# Designing a minibinder against SixA

The starting design is an 80-residue helical minibinder against the phosphohistidine phosphatase SixA from Litorivicinus lipolyticus.

Target sequence: MIVLIRHGHAEPGGPDAQRALSDSGRAEVMATAGWLDGLNLDKPRWFSSPYLRAQQTARLLGGVPELVRQVTPDTASSDAEKALSARYAGDTIVCFHQPLLASLVFRWTGDAVAVPTGAGFCLSGDLLAPGWMTLQDTFAP

Starting design: NKKVKRILKQLEYNFDFAPLEDIMEEIREEENITAKEAYEEVLEALKEEEKKPSKSPELKRRISKFKKFIELQLESAEDW

Predicted complex (target, then binder):
């Protein structure tokens, strides 16, 4: 299974990649942690964009993420798909951004989803490709 | 609009939504605009196309689905 998670709400201002989670963003991520625990993933691999808010989200969820530069907000969905496909082996968790997250869900499953900060999306399938993935569960904190 | 015609062609002939996102990226790059601006431009064009009475029910349904996707993207845009 692959779980896609949008970072929690982040403080405005400063360089975008260095915006940190707000207090409300941390509370969102703690709610999402409860949902994520209920999925009973088997020793998941953790990934995050290099952006601070995504890394903080993964760490609050209990993971030590490997960084993937191809899941930034500006990354084309085809490039993100290639990068994630190279890493998708067993249960996987990715903390990253809009608009890319909803674009990948739409690309793979045809589902149009709302993605508030801290939201999580659990997908099943063997290949990260159109027609091979099914949206199994969602959470909005 | 030439890019909107490409989107309509994909919606007409293809159940796969992946090429639509590729076209969205091309619009963004070629016009040197933000992802938000590209979604806004395409949404307005799809609204105009939806008013036209000659479209098949299936094409109308696919237009509506892509519009809904764009609308949901734009709802989160302030926090991207």
């Amino acid at each position: 299974m692959i779980v896609l998670i949008r970072h929690g709400h982040a403080e405005p201002g400063g360089p975008d990649a260095q915006r940190a989670l707000s207090d409300s963003g941390r509370a969102e991520v703690m709610a999402t942690a409860g949902w994520l625990d209920g999925l009973n993933l088997d020793k998941p691999r953790w990934f995050s964009s290099p952006y601070l808010r995504a890394q903080q989200t993964a760490r609050l969820l209990g993971g030590v993420p490997e960084l993937v530069r191809q899941v930034t907000p500006d990354t084309a969905s085809s490039d993100a798909e290639k990068a994630l496909s190279a890493r998708y082996a067993g249960d996987t968790i990715v903390c990253f951004h809009q608009p890319l997250l909803a674009s990948l869900v739409f690309r793979w499953t045809g589902d149009a989803v709302a993605v508030p900060t801290g939201a999580g999306f659990c997908l099943s399938g063997d290949l990260l490709a159109p027609g091979w993935m099914t949206l199994q569960d969602t959470f909005a904190p | 609009n030439k890019k909107v015609k490409r989107i309509l062609k994909q919606l007409e002939y293809n159940f796969d939504f992946a090429p639509l996102e590729d076209i969205m990226e091309e619009i963004r790059e070629e016009e040197n605009i933000t992802a938000k601006e590209a979604y806004e431009e395409v949404l307005e064009a799809l609204k105009e196309e939806e008013k036209k009475p000659s479209k098949s029910p299936e094409l109308k349904r696919r237009i509506s689905k892509f519009k809904k996707f764009i609308e949901l993207q734009l709802e989160s845009a302030e926090d991207w």

The binder's helices 2 and 4 lie against the target helix carrying S103, F106 and R107. Helix 4 also covers target loop residues A112 to A114, while the binder's tail reaches target R6, Q98 and P99. All structures and binding effects here are model predictions, so experiments might show otherwise.

Each mutant is made from, and compared with, the reference, the best design so far. Residues belong to the binder unless labelled as the target's.

## Mutant 1

Problem: What follows from D22->A and E25->K in helix 2, with D79->P in the tail?

Solution: Predicted binding is reduced. The salt bridge from D22 to target R107 disappears, along with E25's packing against target A76 and D79's backbone hydrogen bond to target R6. Any of these losses could be responsible, and the reference stays.

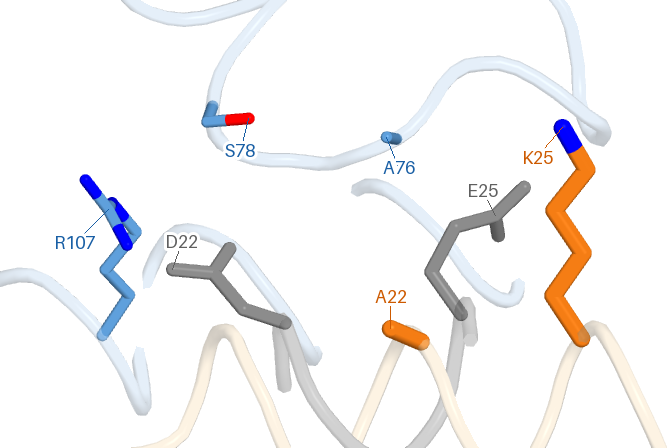
E25->K and D22->A near target A76, S78 and R107, with old side chains gray, new ones orange and target residues blue. Throughout, dashed lines are the polar contacts of just the one model drawn; the text counts only contacts that most of the models share.

## Mutant 2

Problem: How does F66->Y in helix 4 fare?

Solution: It is predicted to be helpful and is carried forward. Either ring rests against target F106, and A18 gains a backbone hydrogen bond to target R107. The added hydroxyl has no evident target partner, so the local contacts do not explain the gain.

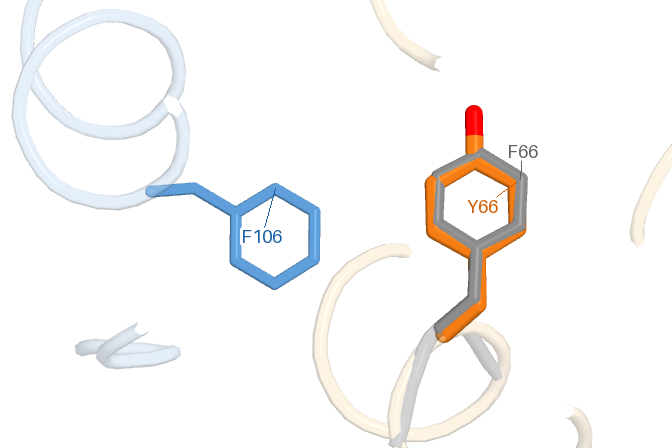
F66->Y beside target F106.

## Mutant 3

Problem: What do E21->S and R28->L in helix 2 do alongside L72->Q in helix 4?

Solution: This mutant is far less likely to bind, by the model, and cannot be placed reliably on the target. In the reference, E21 hydrogen-bonds to target S103, R28 grazes target D74, and L72 covers target A112, V113 and A114. Polar glutamine may suit that nonpolar stretch poorly, but its effect is not isolated.

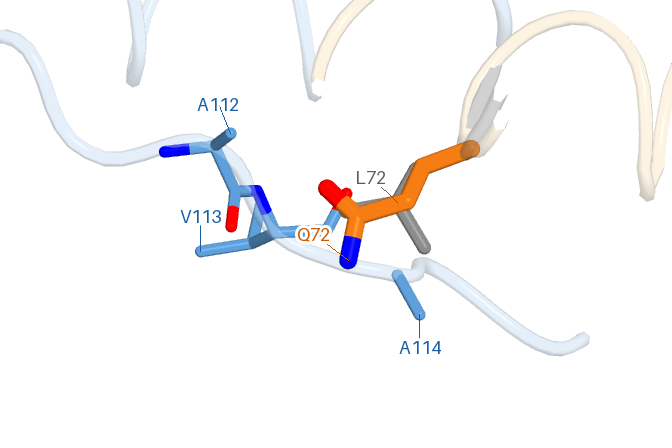
L72->Q with target A112, V113 and A114.

## Mutant 4

Problem: Does Q73->I in helix 4 change anything?

Solution: Predicted binding is essentially unchanged, and Q73 stays. Glutamine hydrogen-bonds to target Q98, S103 and the P99 backbone, whereas isoleucine packs against target P99 and A102. Nonpolar contact may compensate for the lost bonds.

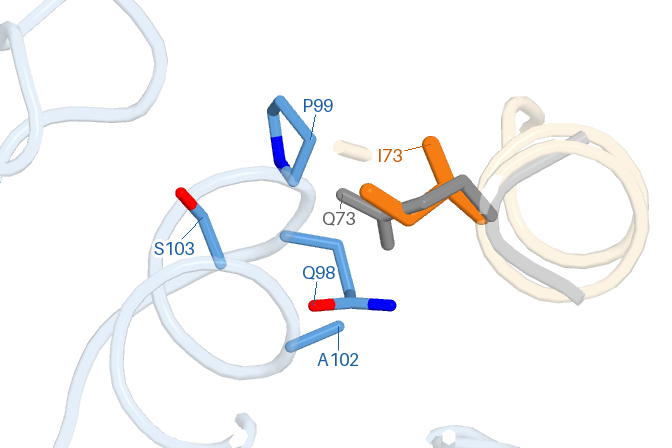
Q73->I among target Q98, P99, A102 and S103.

## Mutant 5

Problem: What is the effect of S76->A in helix 4?

Solution: The mutant is expected to be a weaker binder. Serine brushes target R6, Q98 and V115, and alanine loses the touch on Q98. The hydroxyl may be useful there, though such faint contacts explain little.

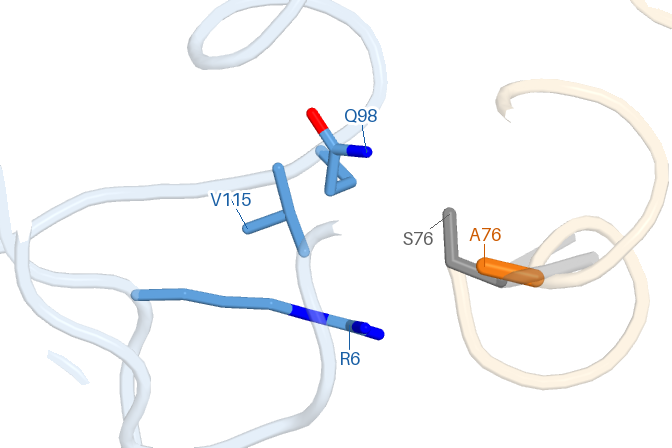
S76->A near target R6, Q98 and V115.

## Mutant 6

Problem: How does the complex respond to F17->P in helix 2?

Solution: The mutation is predicted to stabilize the complex and joins the reference. Proline keeps the contact with target F106 but gives up target G110, as does K65. F15 and E21 now also meet target F106. Proline is often tolerated near the start of a helix, and its smaller ring may let these neighbours close in.

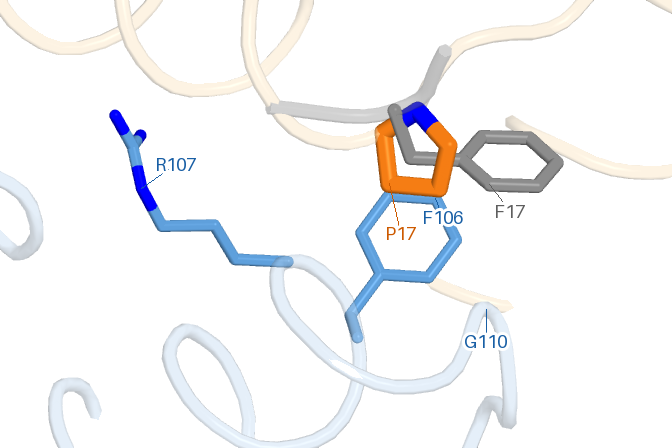
F17->P with target F106, R107 and G110.

## Mutant 7

Problem: What happens with E21->L in helix 2?

Solution: It is predicted to be harmless but is not adopted. Leucine gives up glutamate's hydrogen bond to target S103 and lies against target S103, F106 and R107, while Q73 loses touch with target P99. The gains and losses appear to cancel.

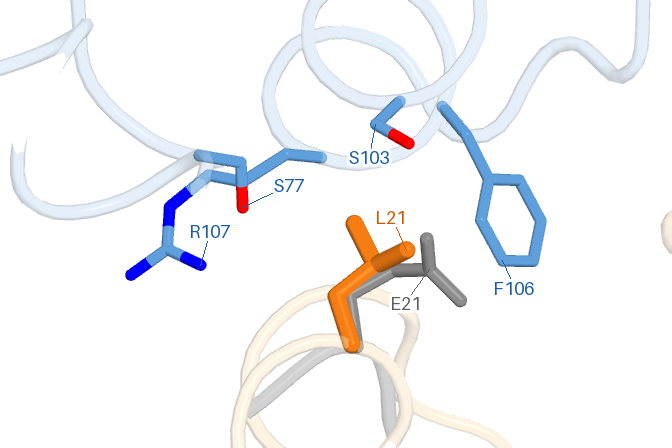
E21->L near target S77, S103, F106 and R107.

## Mutant 8

Problem: How does F69->L in helix 4 compare with the reference?

Solution: Predicted binding is greatly reduced. Phenylalanine spans target A102, F106 and A112, but leucine no longer reaches A102. The broad, flat ring probably fills this hydrophobic patch in a way the smaller side chain cannot.

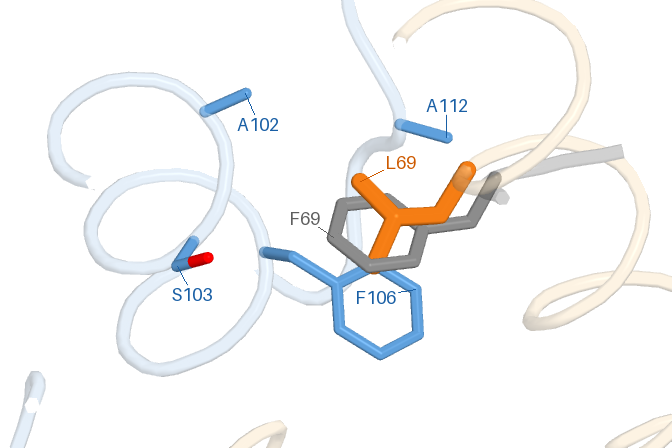
F69->L among target A102, S103, F106 and A112.

## Mutant 9

Problem: What does W80->F do at the end of the tail?

Solution: The mutant is about as likely to bind, by the model, and W80 stays. Both rings sit against target Q98 and P99, suggesting that the smaller aromatic supplies enough surface.

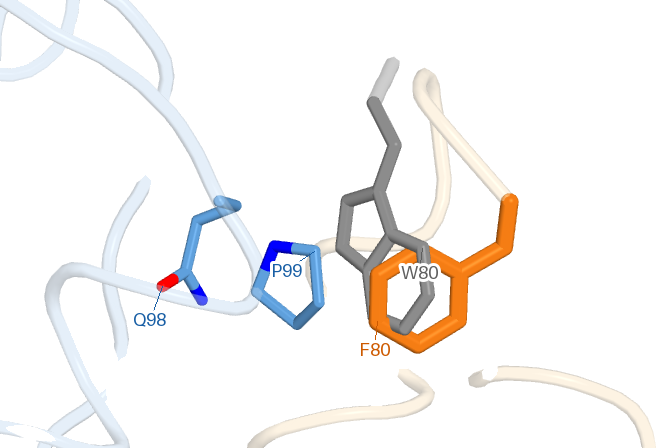
W80->F beside target Q98 and P99, with the old binder laid onto the new pose.

## Mutant 10

Problem: What comes of E21->L and E25->D in helix 2, plus A35->K in helix 3?

Solution: Predicted binding is about the same, so the reference stands. L21 packs as in mutant 7, and D25 keeps the contact with target A76 while hydrogen-bonding to the target S77 backbone. Where alanine only skimmed target P99, K35 lies against target D74 and P99 and bonds to the backbone of target P73 and T75. Added contacts need not improve a prediction.

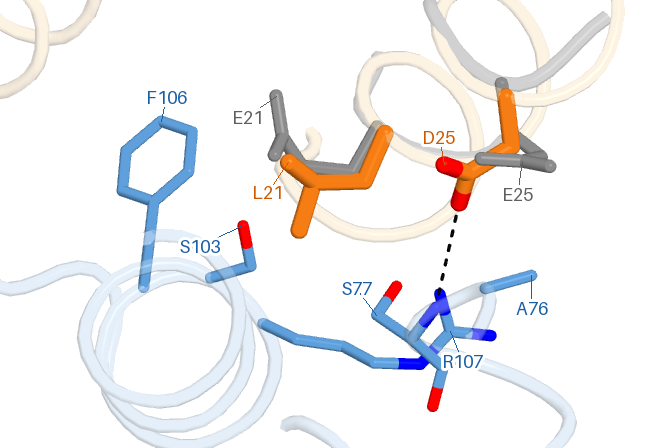
E21->L and E25->D with target A76, S77, S103, F106 and R107.

## Mutant 11

Problem: How does D22->N in helix 2 turn out?

Solution: It is predicted to destabilize the complex severely. Aspartate forms a salt bridge with target R107, which asparagine only grazes, and A18 loses its packing on that arginine too. Since the side chains are similar in size, the negative charge is probably what matters.

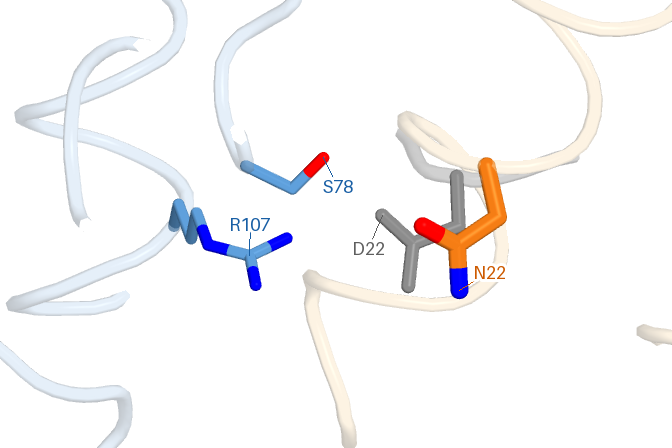
D22->N near target S78 and R107.

## Mutant 12

Problem: What results from L72->W in helix 4?

Solution: A weaker binder is expected. Tryptophan touches target A112, V113 and A114 just as leucine does, so the contacts give no explanation. The bulky ring may fit this loop less comfortably.

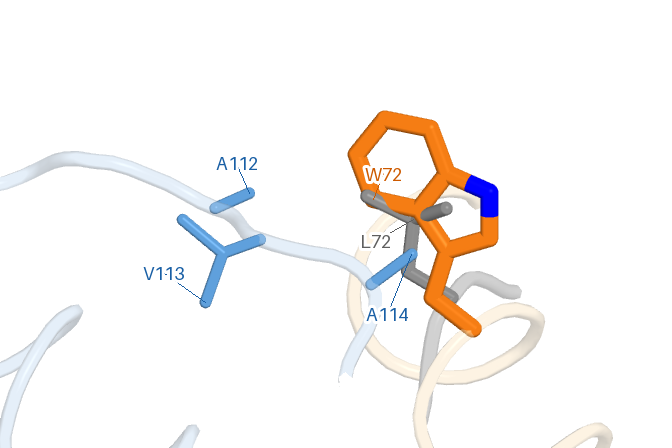
L72->W against target A112, V113 and A114.

## Mutant 13

Problem: What about F15->L, in the loop before helix 2?

Solution: The mutation is predicted to be harmful. Phenylalanine leans on target F106, while leucine finds no lasting contact with the target. The ring's reach seems necessary to engage it from this loop.

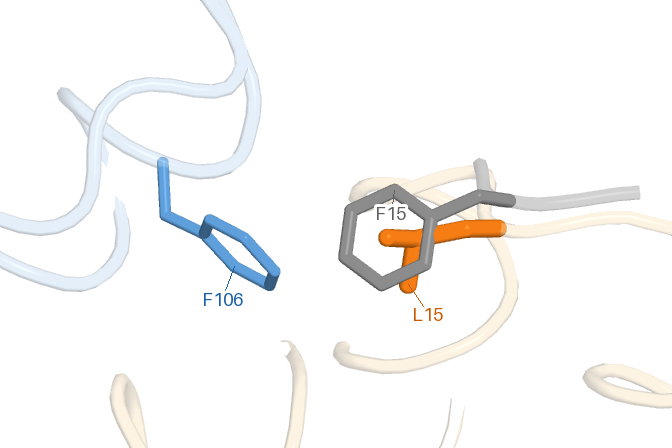
F15->L beside target F106.

## Mutant 14

Problem: How does F69->I in helix 4 perform?

Solution: This mutant is expected to be a much weaker binder. Like leucine, isoleucine retains target F106 and A112 but misses A102. Q73 also loses its hydrogen bond to target Q98. Together, the two substitutions suggest that hydrophobicity cannot replace the ring's size and shape.

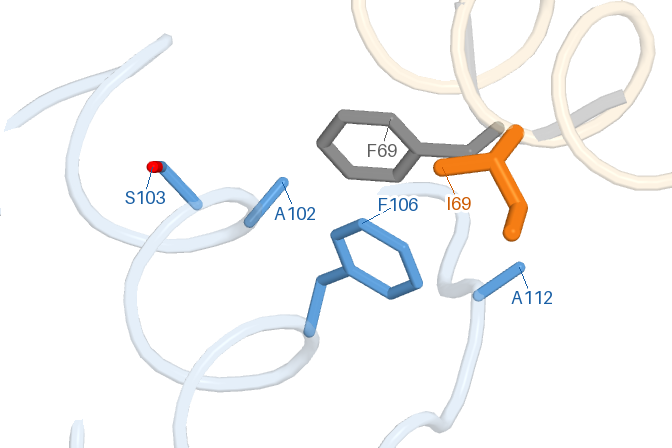
F69->I among target A102, S103, F106 and A112.

## Mutant 15

Problem: What follows from D22->K and R28->K in helix 2, with W80->S in the tail?

Solution: The combination is predicted to be very harmful. K22 loses the salt bridge to target R107 and may be repelled by it, while K28 drops the hydrogen bond to the target D74 backbone. S80 trades packing on target Q98 and P99 for a backbone hydrogen bond to target H7. Mutant 11 makes position 22 a likely contributor, without clearing the others.

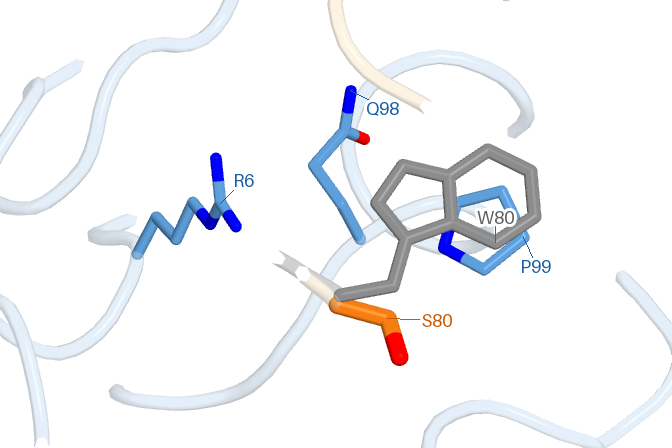
W80->S near target R6, Q98 and P99.

## Mutant 16

Problem: What happens when E21->L and A35->K accompany Q73->E in helix 4?

Solution: Predicted binding is improved, and all three are carried forward. L21 and K35 repeat their contacts from mutant 10. E73 keeps the hydrogen bonds to target Q98 and S103 and, unlike Q73 in mutants 7 and 10, stays against target P99, though without the backbone bond. D79 gains a salt bridge to target R19. Q73->E may tip the balance, but it is never tested alone, and mutant 10 also differs at position 25.

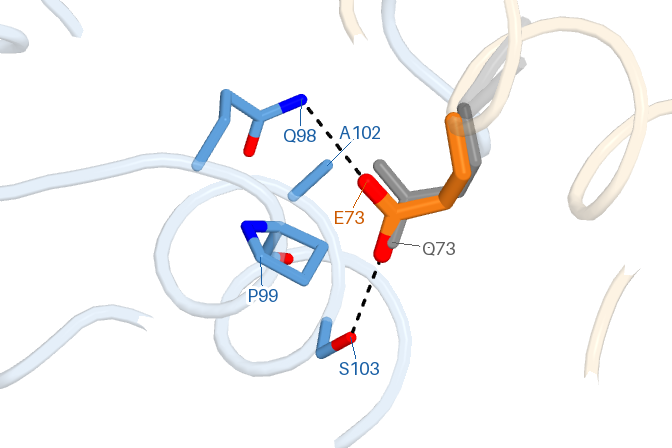
Q73->E among target Q98, P99, A102 and S103.

## What this target wants

The best design is mutant 16, which carries F17->P, E21->L, A35->K, F66->Y and Q73->E and is expected to be a far stronger binder than the start.

Final design: NKKVKRILKQLEYNFDPAPLLDIMEEIREEENITKKEAYEEVLEALKEEEKKPSKSPELKRRISKYKKFIELELESAEDW

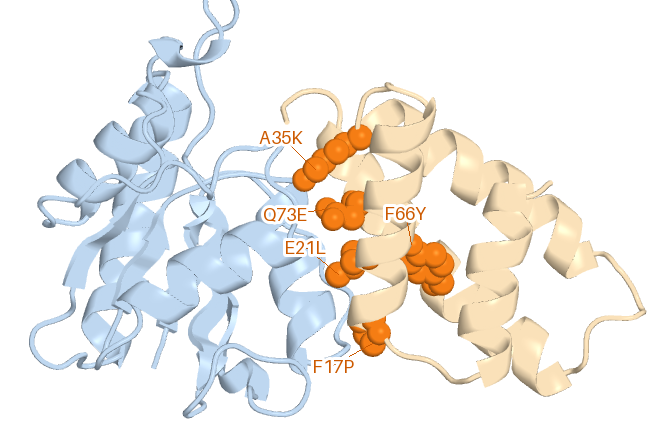
The final complex, with the target pale blue, the binder pale orange and side chains that differ from the start as orange spheres.

The predictions favor rings around target F106: phenylalanine at 69 above all, with phenylalanine at 15, proline at 17 and tyrosine at 66. They also strongly favor a negative charge at 22, facing target R107. Leucine suits position 72 on the target's nonpolar loop, and serine is preferred to alanine at 76.

Other positions look more permissive. Tryptophan or phenylalanine serves at 80, and both 21 and 73 accept polar or nonpolar side chains, with L21, K35 and E73 favored as a set. The predictions argue against neutralizing position 22, replacing the rings at 69 or 15 with aliphatic side chains, and enlarging 72 to tryptophan.